# A nanobody against a Clostridium TIGR02449 family protein

The starting design is a nanobody modelled against the helices of a TIGR02449 family protein from Clostridium.

Target sequence: MTKEELEEKLQAELEWVKYRLRMLDIMEKKLYQMRDVAQKSAKNISAEERNDLNKKIKWLEMQVNALDEESRHE

Starting nanobody: QVQLVETGGGLVQPGGSLKLSCAASGSVSSIRLMGWYRQAPGKQRELVATMVRDIPDISEDSVKGRFTISRDNAKNTVYLQMNSLKPEDTAVYYCNAYDGRPGRRNYWGQGTQVTVSS

In silico complex, binder last:
């Protein structure tokens, strides 16, 4: 393997790591939002508010699962 | 290969709005995300917004509530709607796309200048 071939391989691995870190960062933000929704739902709130928060947490869960898929090899 | 073309930059007064566009062309089927970075004079390039599939994310706290990222899947184009612009938003804005196929490369546009000034 030439020096140039090694540099290209390492650069591609670096880009993969950067991409994965970006996905994990977005996932972390979504998980914090889900925690915040769960904390609000545990309080004394109206049925309409509880229904809206339940829809939001389901939507966030779907987004986290999609980001998890994008962050994996293969 | 993928080519990215940014448009929509310009000079605007504080409080104004601009909409940036980034059109992707070439081998676009393998693009995993598109997004926006910005670089102000003398500063490092910073991530502003990301679109993964149809999942938007505004990465910079100072622009949350003012900037929105959106996508036109038919045109392989992402947009950055910038409202309530402030002088500190002055920067060159770069479009970015990540291609997860062989090469695993980030592609960059040449950038578009946004200047917020009286």

Numbering runs sequentially along each chain, without an antibody scheme. The binder's CDR1 loop lies over target Tyr19, CDR2 reaches from target Ile26 and Lys29 across to Glu70, and CDR3 meets target Glu15 and Trp16. All three loops and the framework gather around target Arg22.

Structures and outcomes alike come from a prediction model and its rating of the interface, with nothing measured in a lab. Each round alters the parent sequence, meaning the best design so far.

## Around the target's C-terminal tail

What does phenylalanine in place of Arg101 do in CDR3?

Prediction: The design scores above the starting sequence, and the change is kept. Arg101 has no steady partner, whereas Phe101 rests against the target's terminal Glu74. Binder Arg32 also gains a hydrogen bond to that residue's backbone, so the ring may help settle the tail.

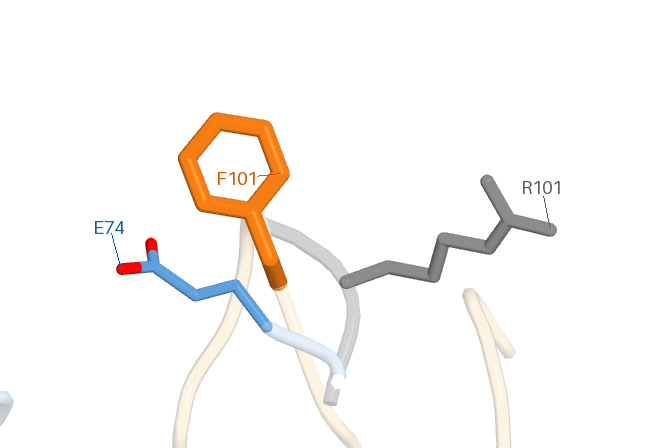
Phenylalanine in place of Arg101 beside target Glu74, with the old side chain gray, the new one orange and the target blue. Here and below, any dashes link polar atoms that lie close in one sampled model; the text goes by what most predictions agree on, which may be fewer bonds.

How does histidine in place of Arg32 fare in CDR1?

Prediction: It scores below the parent sequence. Arginine lies against target Tyr19 and His73, forms a salt bridge with Glu70 and reaches the Glu74 backbone. Histidine, shorter and mostly neutral, hydrogen-bonds to Glu70 but apparently cannot span the other partners.

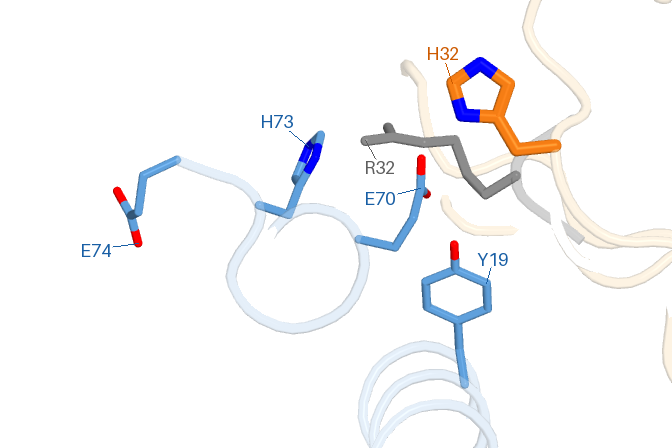
Histidine in place of Arg32, with target Tyr19, Glu70, His73 and Glu74.

And tyrosine in place of Arg32?

Prediction: Predicted affinity decreases sharply. The model cannot place this binder reliably, so there are no new contacts to interpret. A rigid, uncharged ring is probably a poor substitute for arginine beside the acidic tail.

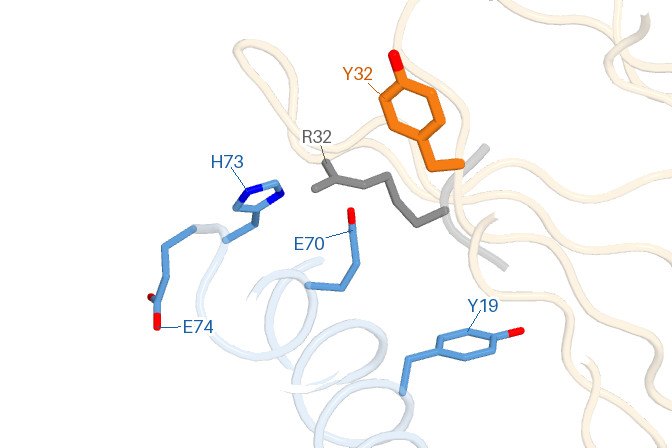
Tyrosine in place of Arg32, with target Tyr19, Glu70, His73 and Glu74.

## Along the helix from target Ala12 to Lys29

What follows from valine in place of Thr50 and glycine in place of Ser59 in CDR2, with asparagine in place of Arg104 in CDR3?

Prediction: The trio scores far below the parent sequence. Valine lacks the hydroxyl that bonds Thr50 to target Arg22. Asn104 stays against target Ala12 and Trp16 and bonds to the Ala12 backbone, but gives up a salt bridge to Glu74. Position 59 only grazes target Lys29 either way. Either lost polar link could matter.

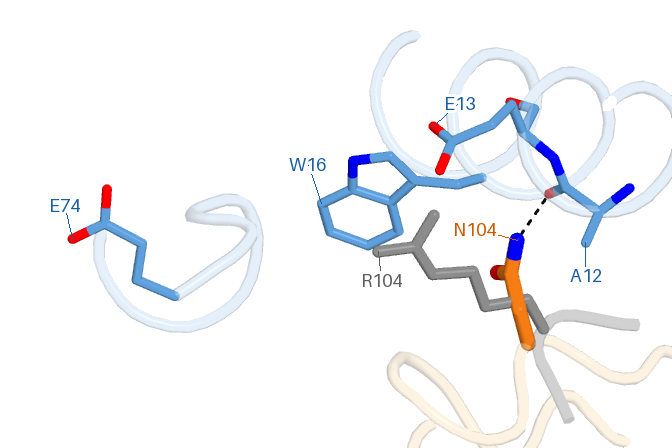
Asparagine in place of Arg104, with target Ala12, Glu13, Trp16 and Glu74.

What about glycine in place of Asp54 in CDR2, with aspartate in place of Asn96 in CDR3?

Prediction: Modelled affinity increases, and both changes carry forward. At position 96, a hydrogen bond to target Arg22 becomes a salt bridge. Binder Tyr37 lets go of Arg22, while the backbones of binder Ala49 and Ile58 gain bonds to target Arg22 and Lys29, respectively. Charge pairing is a plausible cause, though Gly54, without steady contacts, could act through loop shape.

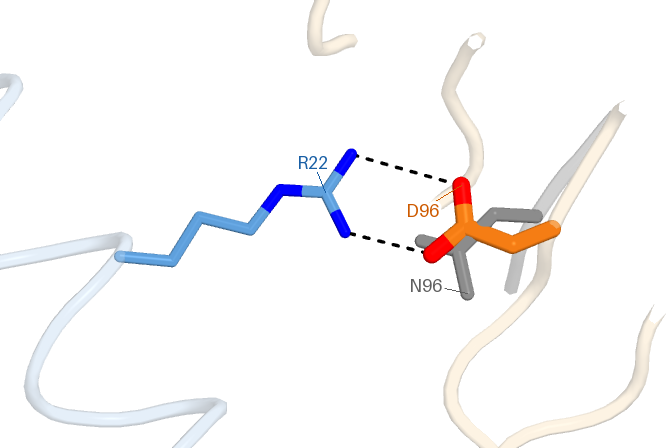
Aspartate in place of Asn96, beside target Arg22.

How does CDR3 take glutamine in place of Asp99, serine in place of Gly103 and lysine in place of Arg104?

Prediction: This design scores above the parent sequence and replaces it. Lys104 retains arginine's contacts with target Ala12, Trp16 and Glu74 and adds a salt bridge to Glu13. Positions 99 and 103 make little or no contact before or after, which points toward lysine without isolating it.

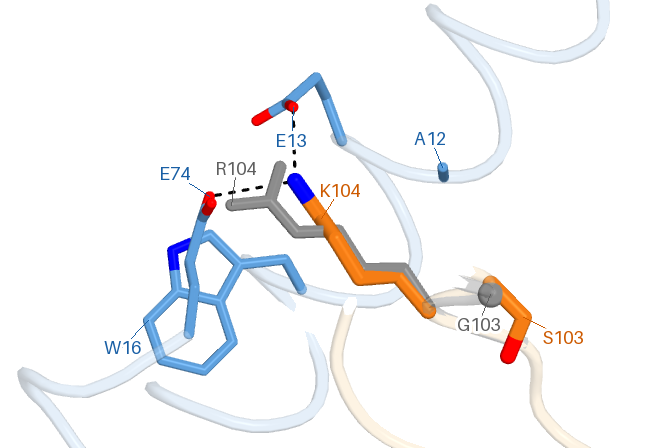
Lysine in place of Arg104 and serine in place of Gly103, with target Ala12, Glu13, Trp16 and Glu74.

What happens with leucine in place of Ile58 in CDR2?

Prediction: Computed affinity decreases steeply. The backbone bond to target Lys29 disappears, and leucine lies against target Gln63 and Leu67 instead. Binder Arg53 also loses its salt bridge to target Glu69. Merely moving a side-chain branch seems to rearrange the loop.

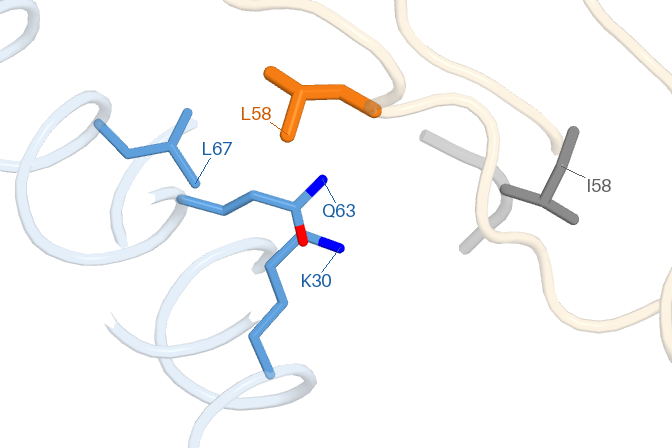
Leucine in place of Ile58 near target Lys30, Gln63 and Leu67, with the old binder overlaid on the new pose.

Where do leucine in place of Tyr98 and glycine in place of Phe101 leave CDR3?

Prediction: The pair scores far below the parent sequence. Tyr98 covers target Glu15, Trp16 and Tyr19, while leucine reaches only Tyr19. Gly101 loses the contact with target Glu74, and binder Lys104 loses its salt bridges. Removing both rings probably loosens the loop.

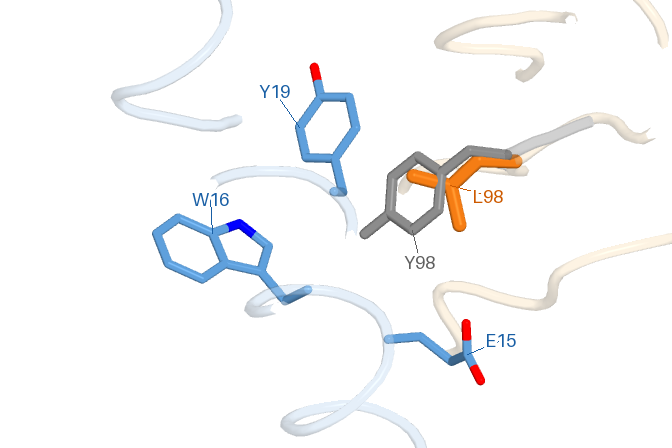
Leucine in place of Tyr98, with target Glu15, Trp16 and Tyr19.

## Target Tyr19, Arg22 and their surroundings

What comes of arginine in place of Ile55 in CDR2, with glutamine in place of Asp96?

Prediction: Expected affinity decreases greatly. The binder sits differently, without Ile55's packing against target Gln63 and Leu67 or Asp96's salt bridge to target Arg22. Arg55 ends up beside Arg22, so like-charge repulsion may add to those losses.

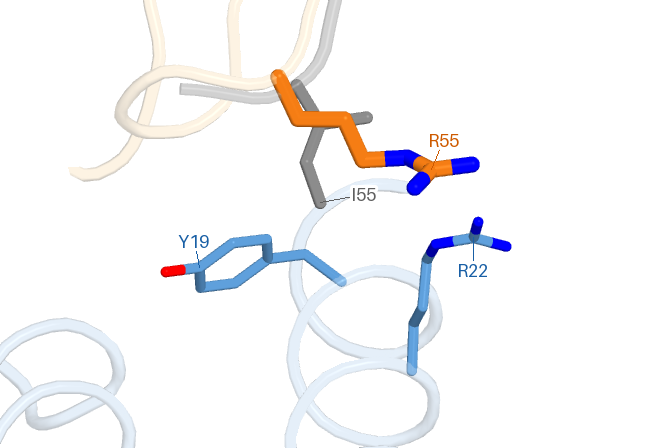
Arginine in place of Ile55 near target Tyr19 and Arg22, with the old binder overlaid on the new pose.

How do serine in place of Arg32 and valine in place of Tyr98 fare together?

Prediction: They score far below the parent sequence. The binder shifts, and both shorter side chains engage only target Tyr19. Position 32 loses target Glu70 and His73, and position 98 loses Glu15 and Trp16. This round cannot divide the cost between them.

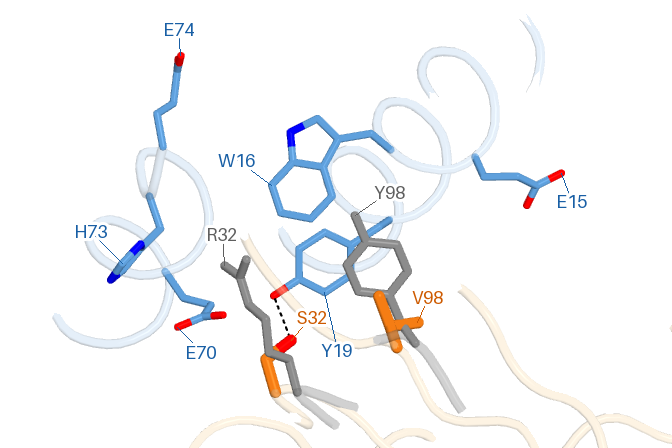
Serine in place of Arg32 and valine in place of Tyr98, with target Glu15, Trp16, Tyr19, Glu70 and His73.

What about leucine in place of Asp57 in CDR2, with tyrosine in place of Asp96?

Prediction: The design scores about level with the parent sequence, which stays. Salt bridges to target Lys29 and Arg22 go as the binder shifts. In exchange, Leu57 meets target Gln63 and Leu67, while Tyr96 lies against target Tyr19 and hydrogen-bonds to Arg22. The new contacts may offset the lost charge pairs.

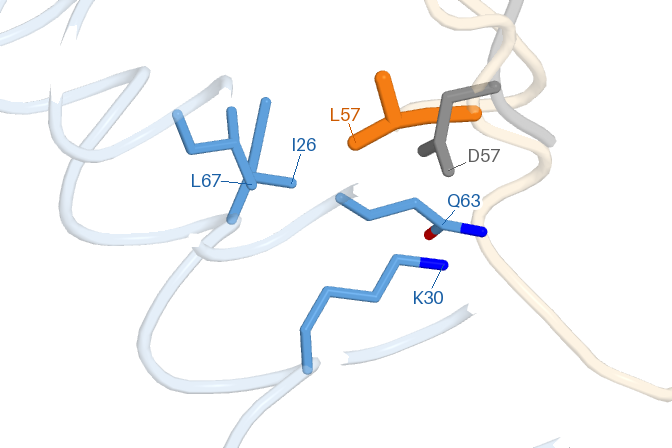
Leucine in place of Asp57 near target Ile26, Lys30, Gln63 and Leu67, with the old binder overlaid on the new pose.

What does proline in place of Gly35 do in CDR1?

Prediction: Modelled affinity decreases sharply. Glycine only brushes target Arg22, and proline has no steady partner, yet binder Leu33, Leu47 and Ala49 all lose Arg22 as the binder moves. Proline's constrained backbone may distort the surface that holds this arginine.

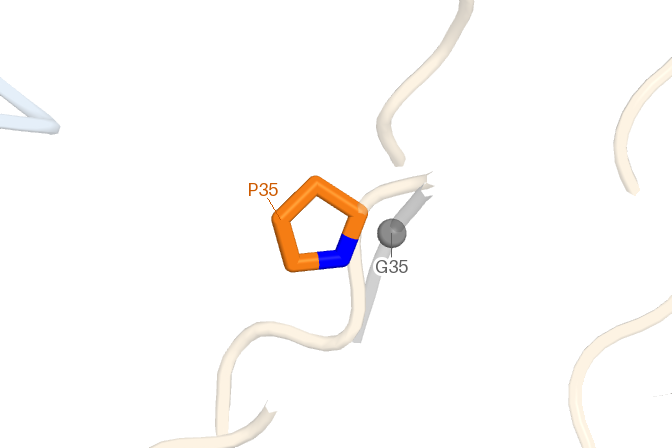
Proline in place of Gly35, with the old binder overlaid on the new pose and no target residue near enough to draw.

And aspartate in place of Leu33, in the same loop?

Prediction: It scores far below the parent sequence. Leucine sits against target Tyr19 and Arg22, whereas aspartate yields no dependable model of the complex. Despite the nearby positive charge, this site probably needs nonpolar surface.

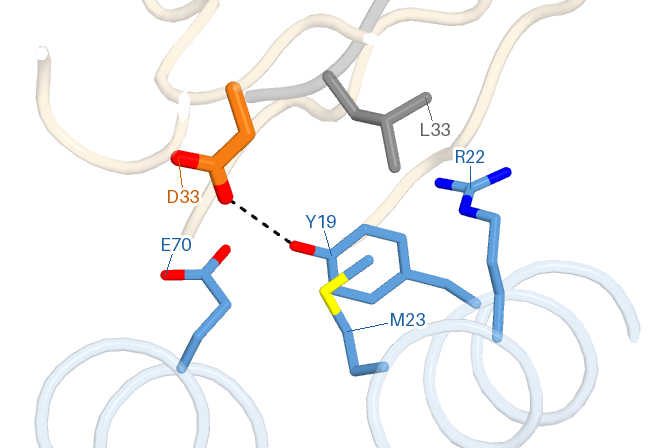
Aspartate in place of Leu33, with target Tyr19, Arg22, Met23 and Glu70.

What does valine in place of Tyr98 do alone?

Prediction: Predicted affinity decreases greatly. Valine keeps target Tyr19 but loses Glu15 and Trp16, and binder Lys104 loses its salt bridge to target Glu74. This change is therefore enough for a large drop even with Arg32 intact.

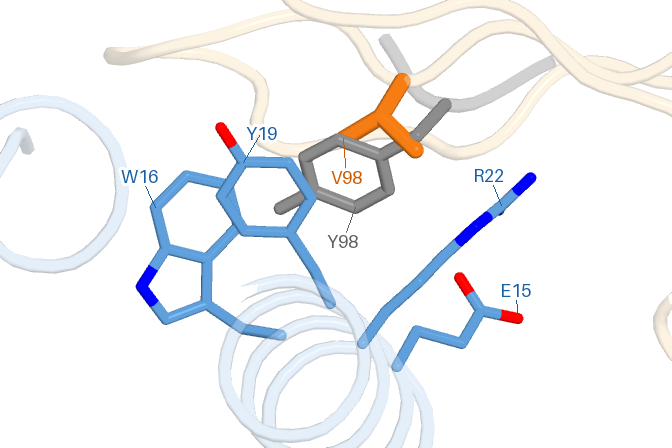
Valine in place of Tyr98, with target Glu15, Trp16, Tyr19 and Arg22.

## Across the target's helical face

What follows from tryptophan in place of Leu33, with glycine in place of Val52 and glutamine in place of Pro56 in CDR2?

Prediction: The combination scores far below the parent sequence. Trp33 spreads over target Tyr19, Met23, Ala66, Leu67 and Glu70 but leaves Arg22. Gly52 gives up target Met23 and Glu70, while Gln56 finds target Trp59. The binder shifts, and the added contacts apparently fail to repay those lost.

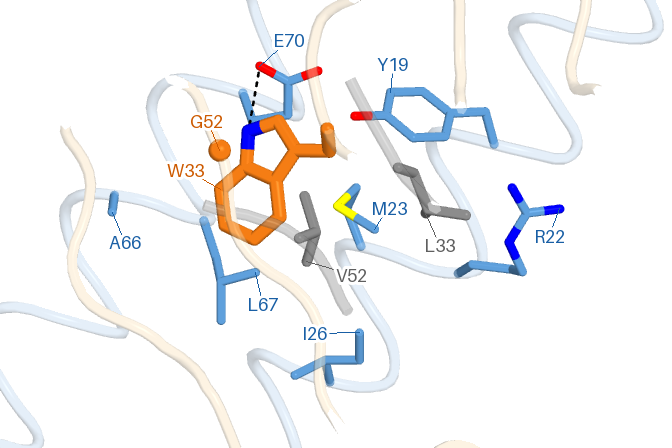
Tryptophan in place of Leu33 and glycine in place of Val52, with target Tyr19, Arg22, Met23, Leu67 and Glu70.

How does histidine in place of Ile55 combine with leucine in place of Asp57?

Prediction: Computed affinity decreases steeply. Position 55 moves from target Gln63 and Leu67 to Met62, and Leu57 takes over that patch, forfeiting the salt bridge to target Lys29. Because Leu57 is tolerated alongside Tyr96, the cost may come from His55 or from lacking that tyrosine.

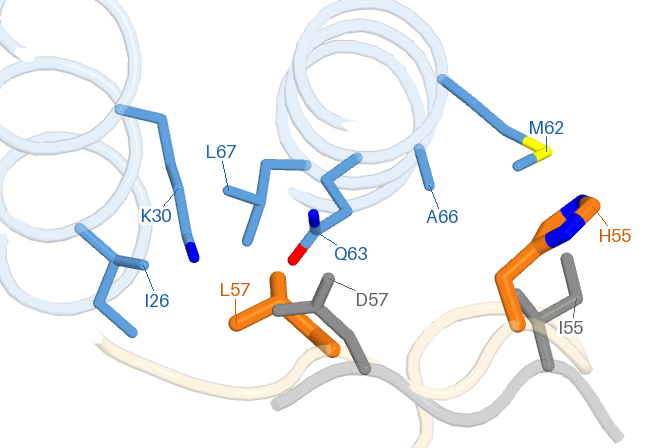
Leucine in place of Asp57 and histidine in place of Ile55 near target Ile26, Met62, Gln63 and Leu67, with the old binder overlaid on the new pose.

What about leucine in place of Tyr98 by itself?

Prediction: It scores far below the parent sequence. Leucine reaches target Trp16 and Tyr19 but misses Glu15, and binder Arg32 loses its bonds to the target backbone. Taken with valine, this suggests that hydrophobicity cannot replace tyrosine's broad ring.

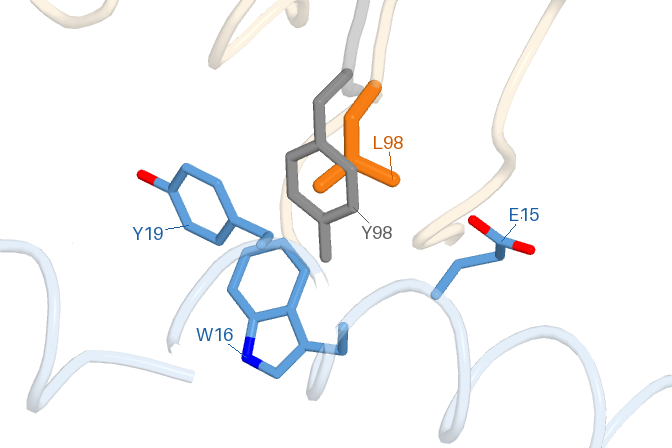
Leucine in place of Tyr98, with target Glu15, Trp16 and Tyr19.

What comes of glutamine in place of Thr50, with tyrosine in place of Phe101?

Prediction: Expected affinity decreases. The longer Gln50 loses threonine's hydrogen bond to target Arg22, which also parts from binder Leu47 and Ala49. Tyr101 only skims target Glu74. Either change could be responsible.

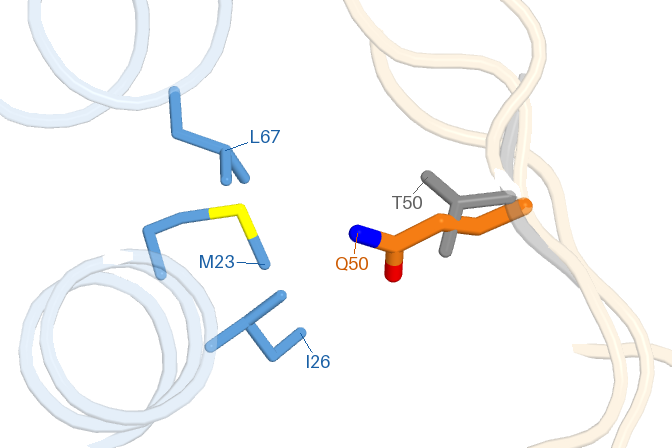
Glutamine in place of Thr50 near target Met23, Ile26 and Leu67, with the old binder overlaid on the new pose.

## The whole interface

The best design carries Gly54, Asp96, Gln99, Phe101, Ser103 and Lys104. It scores far above the start, and its interface is predicted with confidence.

Final sequence: QVQLVETGGGLVQPGGSLKLSCAASGSVSSIRLMGWYRQAPGKQRELVATMVRGIPDISEDSVKGRFTISRDNAKNTVYLQMNSLKPEDTAVYYCDAYQGFPSKRNYWGQGTQVTVSS

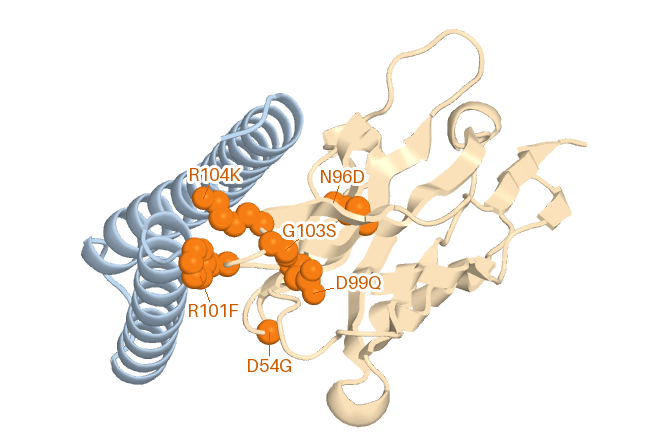
The final complex, with the target pale blue, the binder pale orange and side chains that differ from the start as orange spheres.

The predictions favor a binder that surrounds target Arg22, using nonpolar Leu33 and Leu47, the small hydroxyl side chain of Thr50, and aspartate at 96. Tyrosine at 96 does about as well when paired with Leu57. They also favor aromatic rings, with Tyr98 across target Glu15, Trp16 and Tyr19, and Phe101 against target Glu74.

Long positive side chains suit the target's glutamates: binder Arg32 pairs with Glu70, Arg53 with Glu69 and Glu70, and Lys104 with Glu13 and Glu74. Binder Val52 and Ile55 supply nonpolar cover for target Met23 and Leu67.

The predictions disfavor histidine or tyrosine at binder position 32, aspartate at 33, proline at 35, leucine at 58 and smaller aliphatic residues at 98. Designs that gain packing elsewhere while loosening the hold on target Arg22 generally score lower.